# Shaping an antibody Fv against SpoVG

The starting design was an antibody Fv of 238 residues, modelled against the C-terminal helix and neighbouring strands of SpoVG, a putative bacterial septation protein.

Target sequence: MEVTEVRVFPVNEEKLKAYVTITFDDCFVVRDLKVINGNNGLFVAMPSKKRKDGTFKDTAHPLNNETRKMIEEKVLAEYEREIQRI

Starting design: VH: QVQLVESGGGVVRPGRSLRLSCAASGFTSNVLAMNWVRQAPGKGLEWVAYILFDGNKKYYRDSVKGRFTISRDDSKNTLYLQMNSLRTEDTAVYYCARREVEINLDEYSSSYSVVWGLGTTVTVSS VL: DIVMTQSPLSLSVTPGEPASISCRSSQSLETSVSKTDLDWYLQKPGHSPQLLIYLLSNRASGVPDRFSGSGSGTEYTLKISRVEAEDVGVYYCMQTFELPLTFGQGTKLEIK

Predicted structure:
Amino acid sequence: MEVTEVRVFPVNEEKLKAYVTITFDDCFVVRDLKVINGNNGLFVAMPSKKRKDGTFKDTAHPLNNETRKMIEEKVLAEYEREIQRI
Amino acid sequence: QVQLVESGGGVVRPGRSLRLSCAASGFTSNVLAMNWVRQAPGKGLEWVAYILFDGNKKYYRDSVKGRFTISRDDSKNTLYLQMNSLRTEDTAVYYCARREVEINLDEYSSSYSVVWGLGTTVTVSS
Amino acid sequence: DIVMTQSPLSLSVTPGEPASISCRSSQSLETSVSKTDLDWYLQKPGHSPQLLIYLLSNRASGVPDRFSGSGSGTEYTLKISRVEAEDVGVYYCMQTFELPLTFGQGTKLEIK
């Protein structure tokens, strides 16, 4: 399973840096990932939905650390590239 | 209408300093990076430096590192280029440039344009 | 530094005829997500540069559809399907793959 497209939509807020859409194998899209400026640097949050009890639950998420790291690396690299363009 | 206006160019001898300004008007809030690009007389375009909007992350071409400093003042909506120890090869028209991005999250689309200033001329000669 | 090499450096085109400008990079500009970090600019006589094409093939806002970009490997092409008088100027390719950002040397387009 390969990430074949990453689209970054920067929003320039203090914590929320961008919305992100990723495509796997040119055939499956996940929307509403986020680049977040956390206390220890930038990280990627999965799309989530607020439940009635006020907690958040991911609507899509990786099932292992290898996949999570691969997604984060590709998303953060594309974010840095997007903000550095003329 | 987004407009960029450079100023501060002039004629100076080698070793002197100049400070360029780039004032912006009519701007949206979706600014990512701001750039200086130069063009020597009769020559092509050459990227000089940029500064990221949300930090102090600054990058320079090697030939100007240690001599030029890019900075910004958000309260004045102005980008600066401090040019020290000027050399004859720094002679050029200096442009500021920044990207204008409109994002439509409902349609997952974006449109890009780049706004350039009119340029300010720097001449370094003996 | 990534070297960008344009050809031809100059061309004259009869109005209404097509034009094609080539750009070659000294290394691949493809990212790990299969995007190509190659932009095209036009500088009209006496004017500042303007963006035409970004990420290989996407037209910037307000750019007519007679402009198109394509490429593979390290070879990239800007095509103008029917040249108009307003298209005169110098065309530059630029890579945004790594720092320093670098331009090609420019291609001057003139009307016959």

All structures and outcomes here came from computation, and none from experiment. Binder residues carry H: or L: for the heavy or light chain, and target residues have no prefix. Numbering is sequential along each chain, not by an antibody scheme.

The target's last residue, I86, lay among H:N35, H:R99, H:V114, L:M94 and L:L101. The long CDR-H3 loop reached across the strands at R7, F9 and R31, while CDR-L1 met the helix at K74 and R81. Each step was compared with the parent, meaning the best design up to that point.

## 1. H:L32→H + H:L52→P

Both leucines rested against I83, with H:L32 in CDR-H1 also touching P10 and H:L52 in CDR-H2 touching Q84. With histidine and proline in their places, the modelled interaction got weaker. Neither new residue could be placed reliably, so contacts offered no explanation.

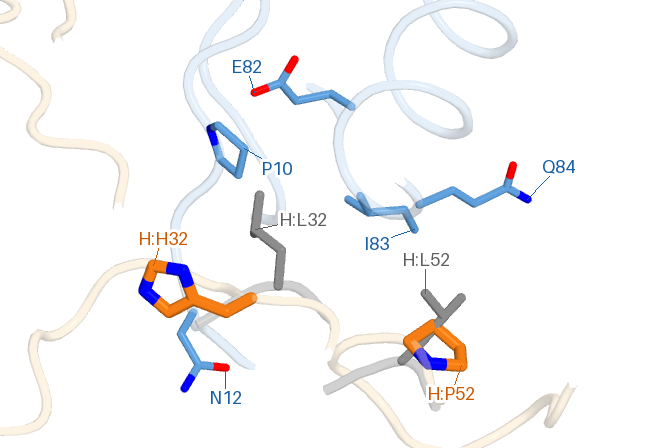
H:L32→H + H:L52→P near target P10, N12, E82, I83 and Q84, with old side chains gray, new ones orange and target residues blue. Here and below, any dashes link polar atoms that lie close in one sampled model; the description keeps to bonds found in a majority of the models.

## 2. L:D37→Y

This CDR-L1 aspartate only grazed R81 and R85. Tyrosine made the modelled interaction much stronger, and the variant became the parent.

L:Y37 lay against both arginines and hydrogen-bonded to E78. An aromatic ring suits arginine's flat charged group and long carbon stem, so tyrosine probably filled space that aspartate had left open. Elsewhere, H:Y108 gained a hydrogen bond to target D32, and H:Y112 traded its bond to E82 for contact with R85.

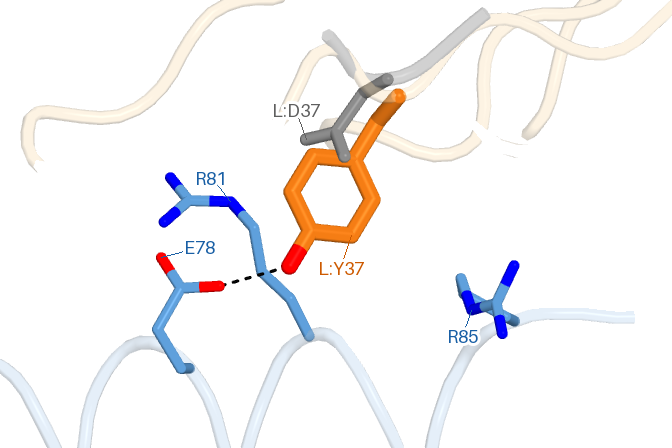
L:D37→Y beside target E78, R81 and R85.

## 3. H:Y112→D + L:Y37→H

In CDR-H3, H:Y112 touched R85 and hydrogen-bonded to the I86 backbone, while L:Y37 engaged E78, R81 and R85. Replacing both tyrosines weakened the modelled interaction.

H:D112 formed a salt bridge with R85 but sat near the similarly charged E82. L:H37 kept only the R81 contact, perhaps because its smaller ring lacked the reach. This step alone could not divide the cost between them.

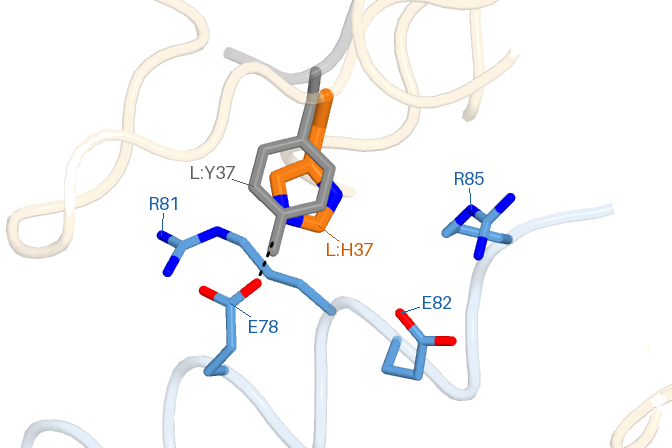
L:Y37→H with target E78, R81, E82 and R85.

## 4. H:F53→L + H:R99→K

H:F53 in CDR-H2 leaned on N12. H:R99, at the base of CDR-H3, held E82 through a salt bridge and a backbone hydrogen bond, and lay against R85 and I86. The modelled interaction came out weaker with this pair.

H:L53 found no lasting partner. H:K99 stayed beside R85 and I86 but lost both links to E82, suggesting that charge alone could not replace arginine's reach and hydrogen-bonding geometry. Losing the phenylalanine may also have mattered.

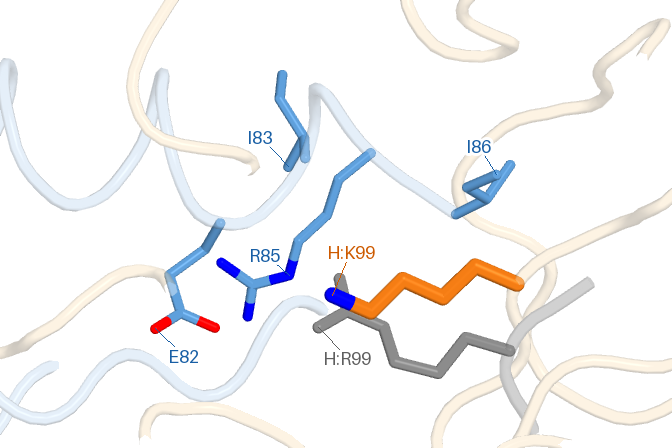
H:R99→K among target E82, I83, R85 and I86.

## 5. H:Y112→D

The tyrosine touching R85 and the I86 backbone was now replaced on its own. The modelled interaction was essentially unchanged, and the parent was kept.

H:D112 again sat near E82, this time without a salt bridge, and H:N30 picked up contact with V11. The tyrosine's contacts appeared dispensable, which pointed to L:Y37→H as the likelier cause of the loss in step 3.

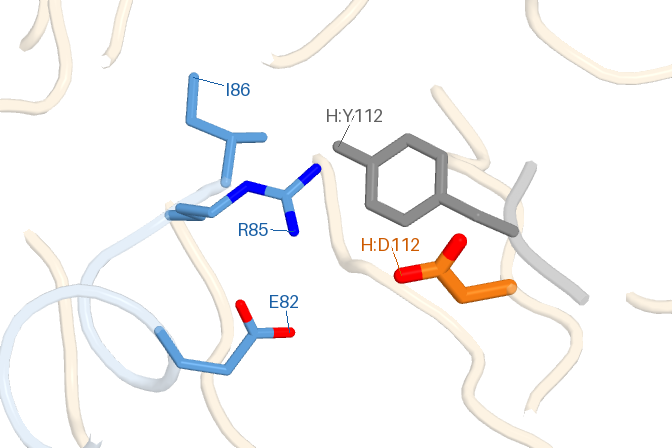
H:Y112→D near target E82, R85 and I86.

## 6. H:R99→I

Here the arginine that paired with E82 and touched R85 and I86 gave way to a nonpolar side chain. The modelled interaction became much weaker.

Isoleucine still met R85 and I86, and it removed a positive charge from beside R85, but it could not bond to E82. New links to E82 from H:Y112 and L:K35 did not compensate. The polar bonds made from position H:99 itself therefore seemed important.

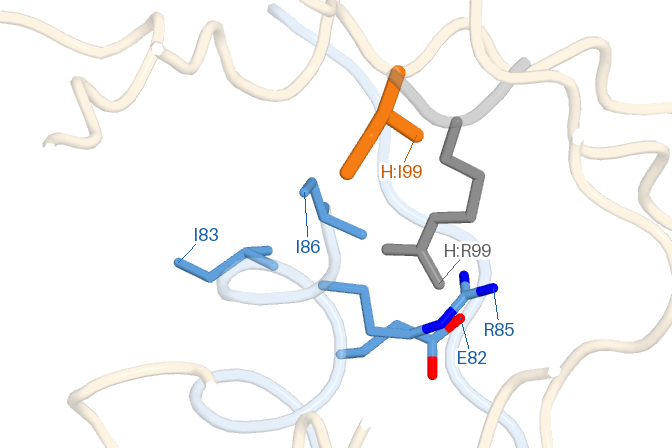
H:R99→I with target E82, I83, R85 and I86.

## 7. H:L32→Y

In the parent, this CDR-H1 leucine rested on P10. Changing it to tyrosine gave a weaker modelled interaction. The ring touched the same proline and gained nothing else, so the contacts left the loss unexplained, although the site may prefer a compact nonpolar side chain.

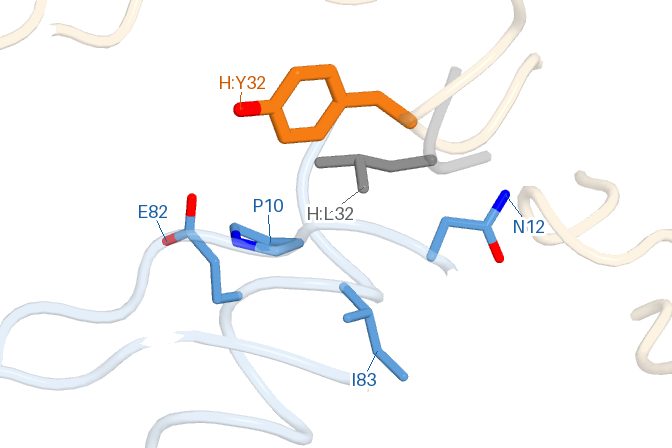
H:L32→Y near target P10, N12, E82 and I83.

## 8. H:R99→T + H:V114→L

Both CDR-H3 residues flanked I86, and the arginine also engaged E82 and R85. Together, the mutations left the modelled interaction far weaker.

H:L114 still touched I86, whereas H:T99 made only a hydrogen bond to the R85 backbone. L:Y37 also lost contact with R85. Given step 6, removing the arginine probably explained much of the drop, but the leucine's effect was not isolated.

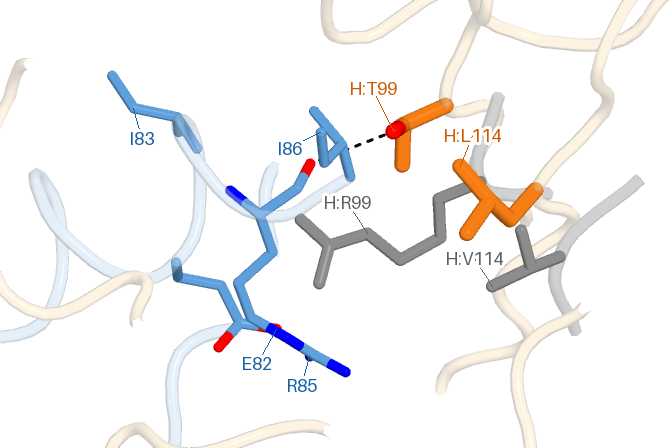
H:R99→T + H:V114→L around target E82, I83, R85 and I86.

## 9. H:V31→P + H:L105→Y

H:V31 in CDR-H1 just brushed N12, and H:L105 in CDR-H3 lay against Y19. The modelled interaction grew stronger, and both mutations were carried forward.

Proline remained at the fringe of N12, while H:Y105 kept the Y19 contact and reached V11. The larger ring may have covered more surface, or proline may have stiffened its loop. Neither mutation was tried alone, so neither could be given the credit.

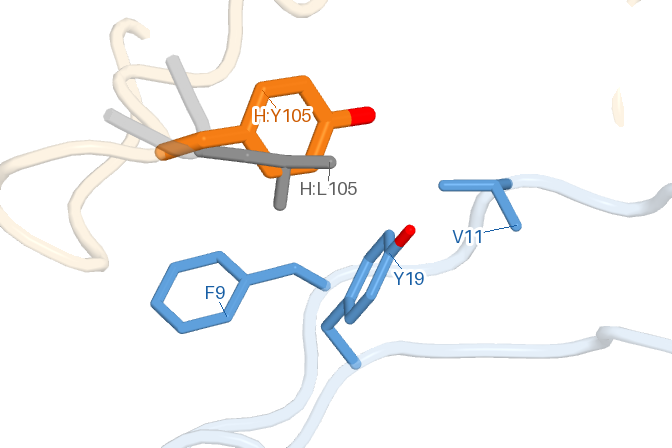
H:L105→Y beside target F9, V11 and Y19.

## 10. H:A33→K + L:E98→Q

Both original residues made only glancing contact, H:A33 in CDR-H1 with I83 and L:E98 in CDR-L3 with Q84. This pair strengthened the modelled interaction and became part of the parent.

H:K33 lay against R85 and hydrogen-bonded to the backbone of I83, Q84 and R85. Carbonyl oxygens at the end of a helix often lack partners, so a lysine's positive tip plausibly suited the spot. L:Q98 still hardly met Q84, though its neighbour L:L99 now rested on it. The lysine offered the clearer explanation, but the two effects were not separated.

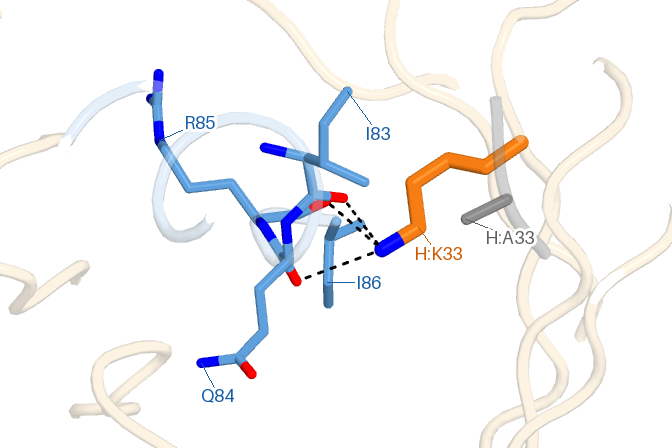
H:A33→K with target I83, Q84, R85 and I86.

## 11. L:Y37→D

The tyrosine that bonded to E78 and lay on R81 and R85 was returned to the starting aspartate. A much weaker modelled interaction followed.

L:D37 formed a salt bridge with R81, but the ring's packing and the E78 bond were gone, as was a hydrogen bond from the L:F97 backbone to R81. Covering the arginines apparently mattered more than matching their charge.

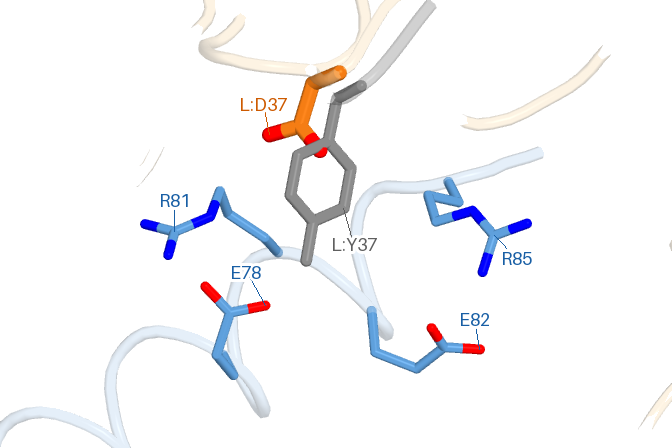
L:Y37→D beside target E78, R81, E82 and R85.

## 12. H:A97→Y

This alanine at the start of CDR-H3 was only just in contact with I86. With tyrosine there, the modelled interaction weakened sharply. The new residue had no dependable placement, so its contacts could not be read. A bulky ring may have crowded the loop's base or the space around I86.

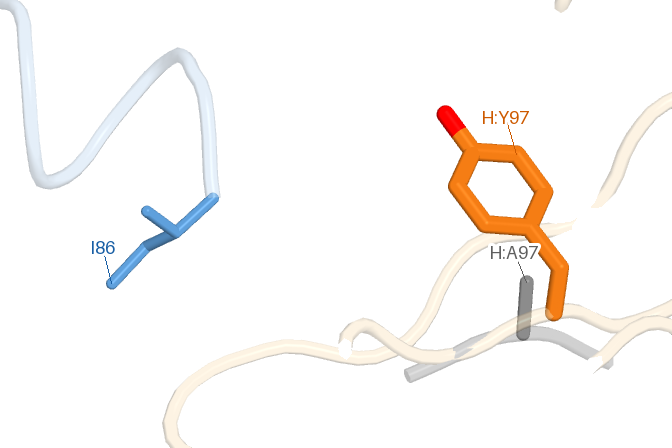
H:A97→Y near target I86.

## 13. H:L52→R + L:Y37→A

H:L52 touched I83, and L:Y37 spanned E78, R81 and R85. The modelled interaction was far weaker after the double change.

H:R52 kept the I83 contact and added a salt bridge to E80. L:A37 had no consistent contact with the target, and nearby L:T31 lost its hold on E78. Removal of the tyrosine was the likelier cause, although the arginine could have contributed.

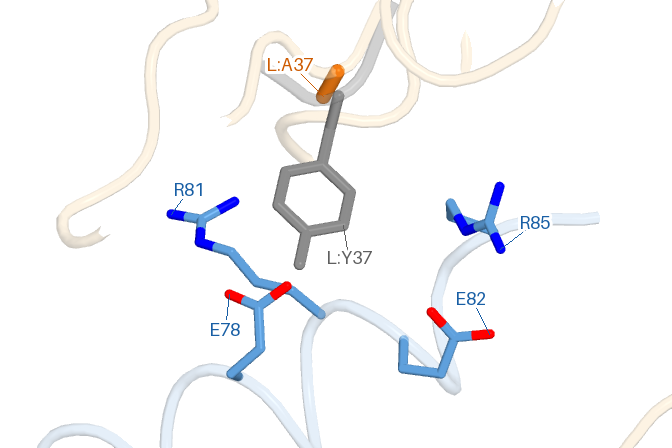
L:Y37→A with target E78, R81, E82 and R85.

## 14. H:S109→D + L:Y37→I

H:S109 in CDR-H3 skimmed R7 and F9 on the strands, while L:Y37 held E78, R81 and R85. These mutations made the modelled interaction weaker.

H:D109 gained a salt bridge to R7. L:I37 still lay against both arginines but could not hydrogen-bond to E78. The loss was milder than in steps 11 and 13, suggesting that packing supplied part of tyrosine's value, though the new salt bridge may also have softened it.

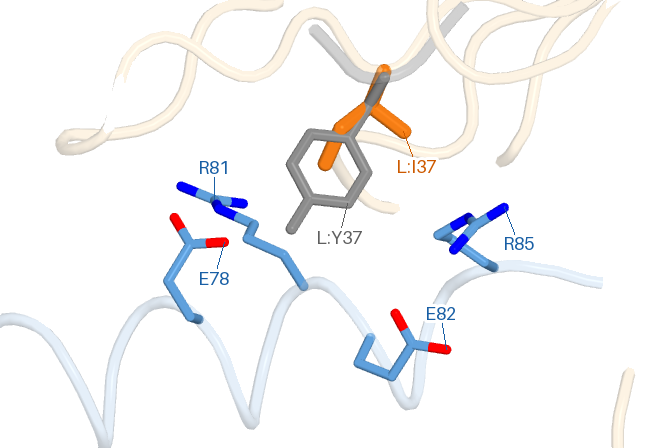
L:Y37→I near target E78, R81, E82 and R85.

## 15. H:Y108→D

This CDR-H3 tyrosine leaned on R31 and hydrogen-bonded to R7 through its own backbone. Aspartate left the modelled interaction about as strong as before, so the parent stayed.

H:D108 kept the backbone bond, touched R7, T21 and R31, and added a hydrogen bond to T21 and a salt bridge to R31. Meanwhile, H:S110 lost contact with F9. That loss, or the cost of stripping water from a charged group, may have offset the gains.

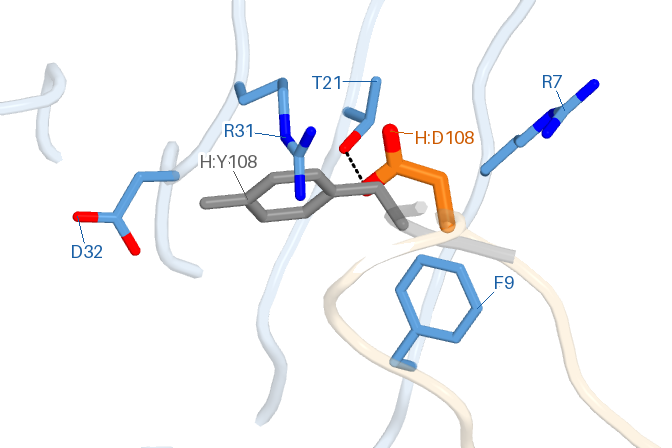
H:Y108→D among target R7, F9, T21, R31 and D32.

## The resulting design and what the predictions favored

The best design was the parent established in step 10, carrying H:V31→P + H:A33→K + H:L105→Y + L:D37→Y + L:E98→Q. Its modelled interaction was much stronger than that of the start, and its interface was predicted with confidence.

Final design: VH: QVQLVESGGGVVRPGRSLRLSCAASGFTSNPLKMNWVRQAPGKGLEWVAYILFDGNKKYYRDSVKGRFTISRDDSKNTLYLQMNSLRTEDTAVYYCARREVEINYDEYSSSYSVVWGLGTTVTVSS VL: DIVMTQSPLSLSVTPGEPASISCRSSQSLETSVSKTYLDWYLQKPGHSPQLLIYLLSNRASGVPDRFSGSGSGTEYTLKISRVEAEDVGVYYCMQTFQLPLTFGQGTKLEIK

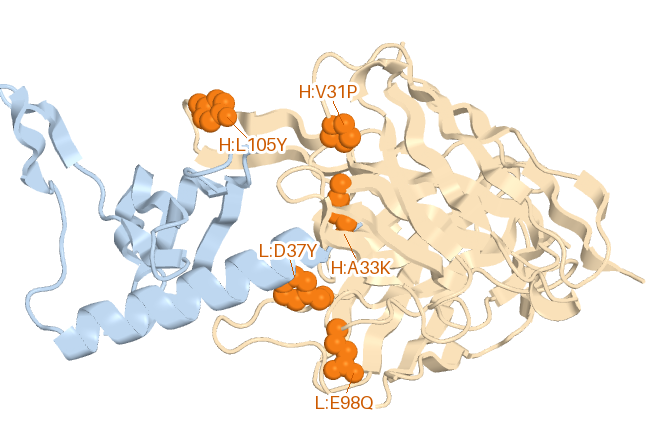
The whole final complex, with the target pale blue, the binder pale orange and side chains that differ from the start as orange spheres.

The predictions favored a binder that gripped the end of the target's helix and its short tail, from E78 to I86. Two positions had the clearest support. At L:37, tyrosine did best, combining packing against R81 and R85 with a hydrogen bond to E78. At H:99, arginine was the only residue tried that bonded to E82 while touching R85 and I86. Lysine at H:33, reaching the backbone at the helix end, was favored together with L:Q98, and H:P31 with H:Y105 likewise had support only as a pair.

The predictions also favored keeping leucine at H:32 and a small side chain at H:97, with tyrosine best avoided at both. H:108 and H:112 were more forgiving, each accepting aspartate with little change. Above all, the models argued against giving up the L:37 ring or the H:99 arginine, since no variant lacking either matched its parent, even when new salt bridges formed.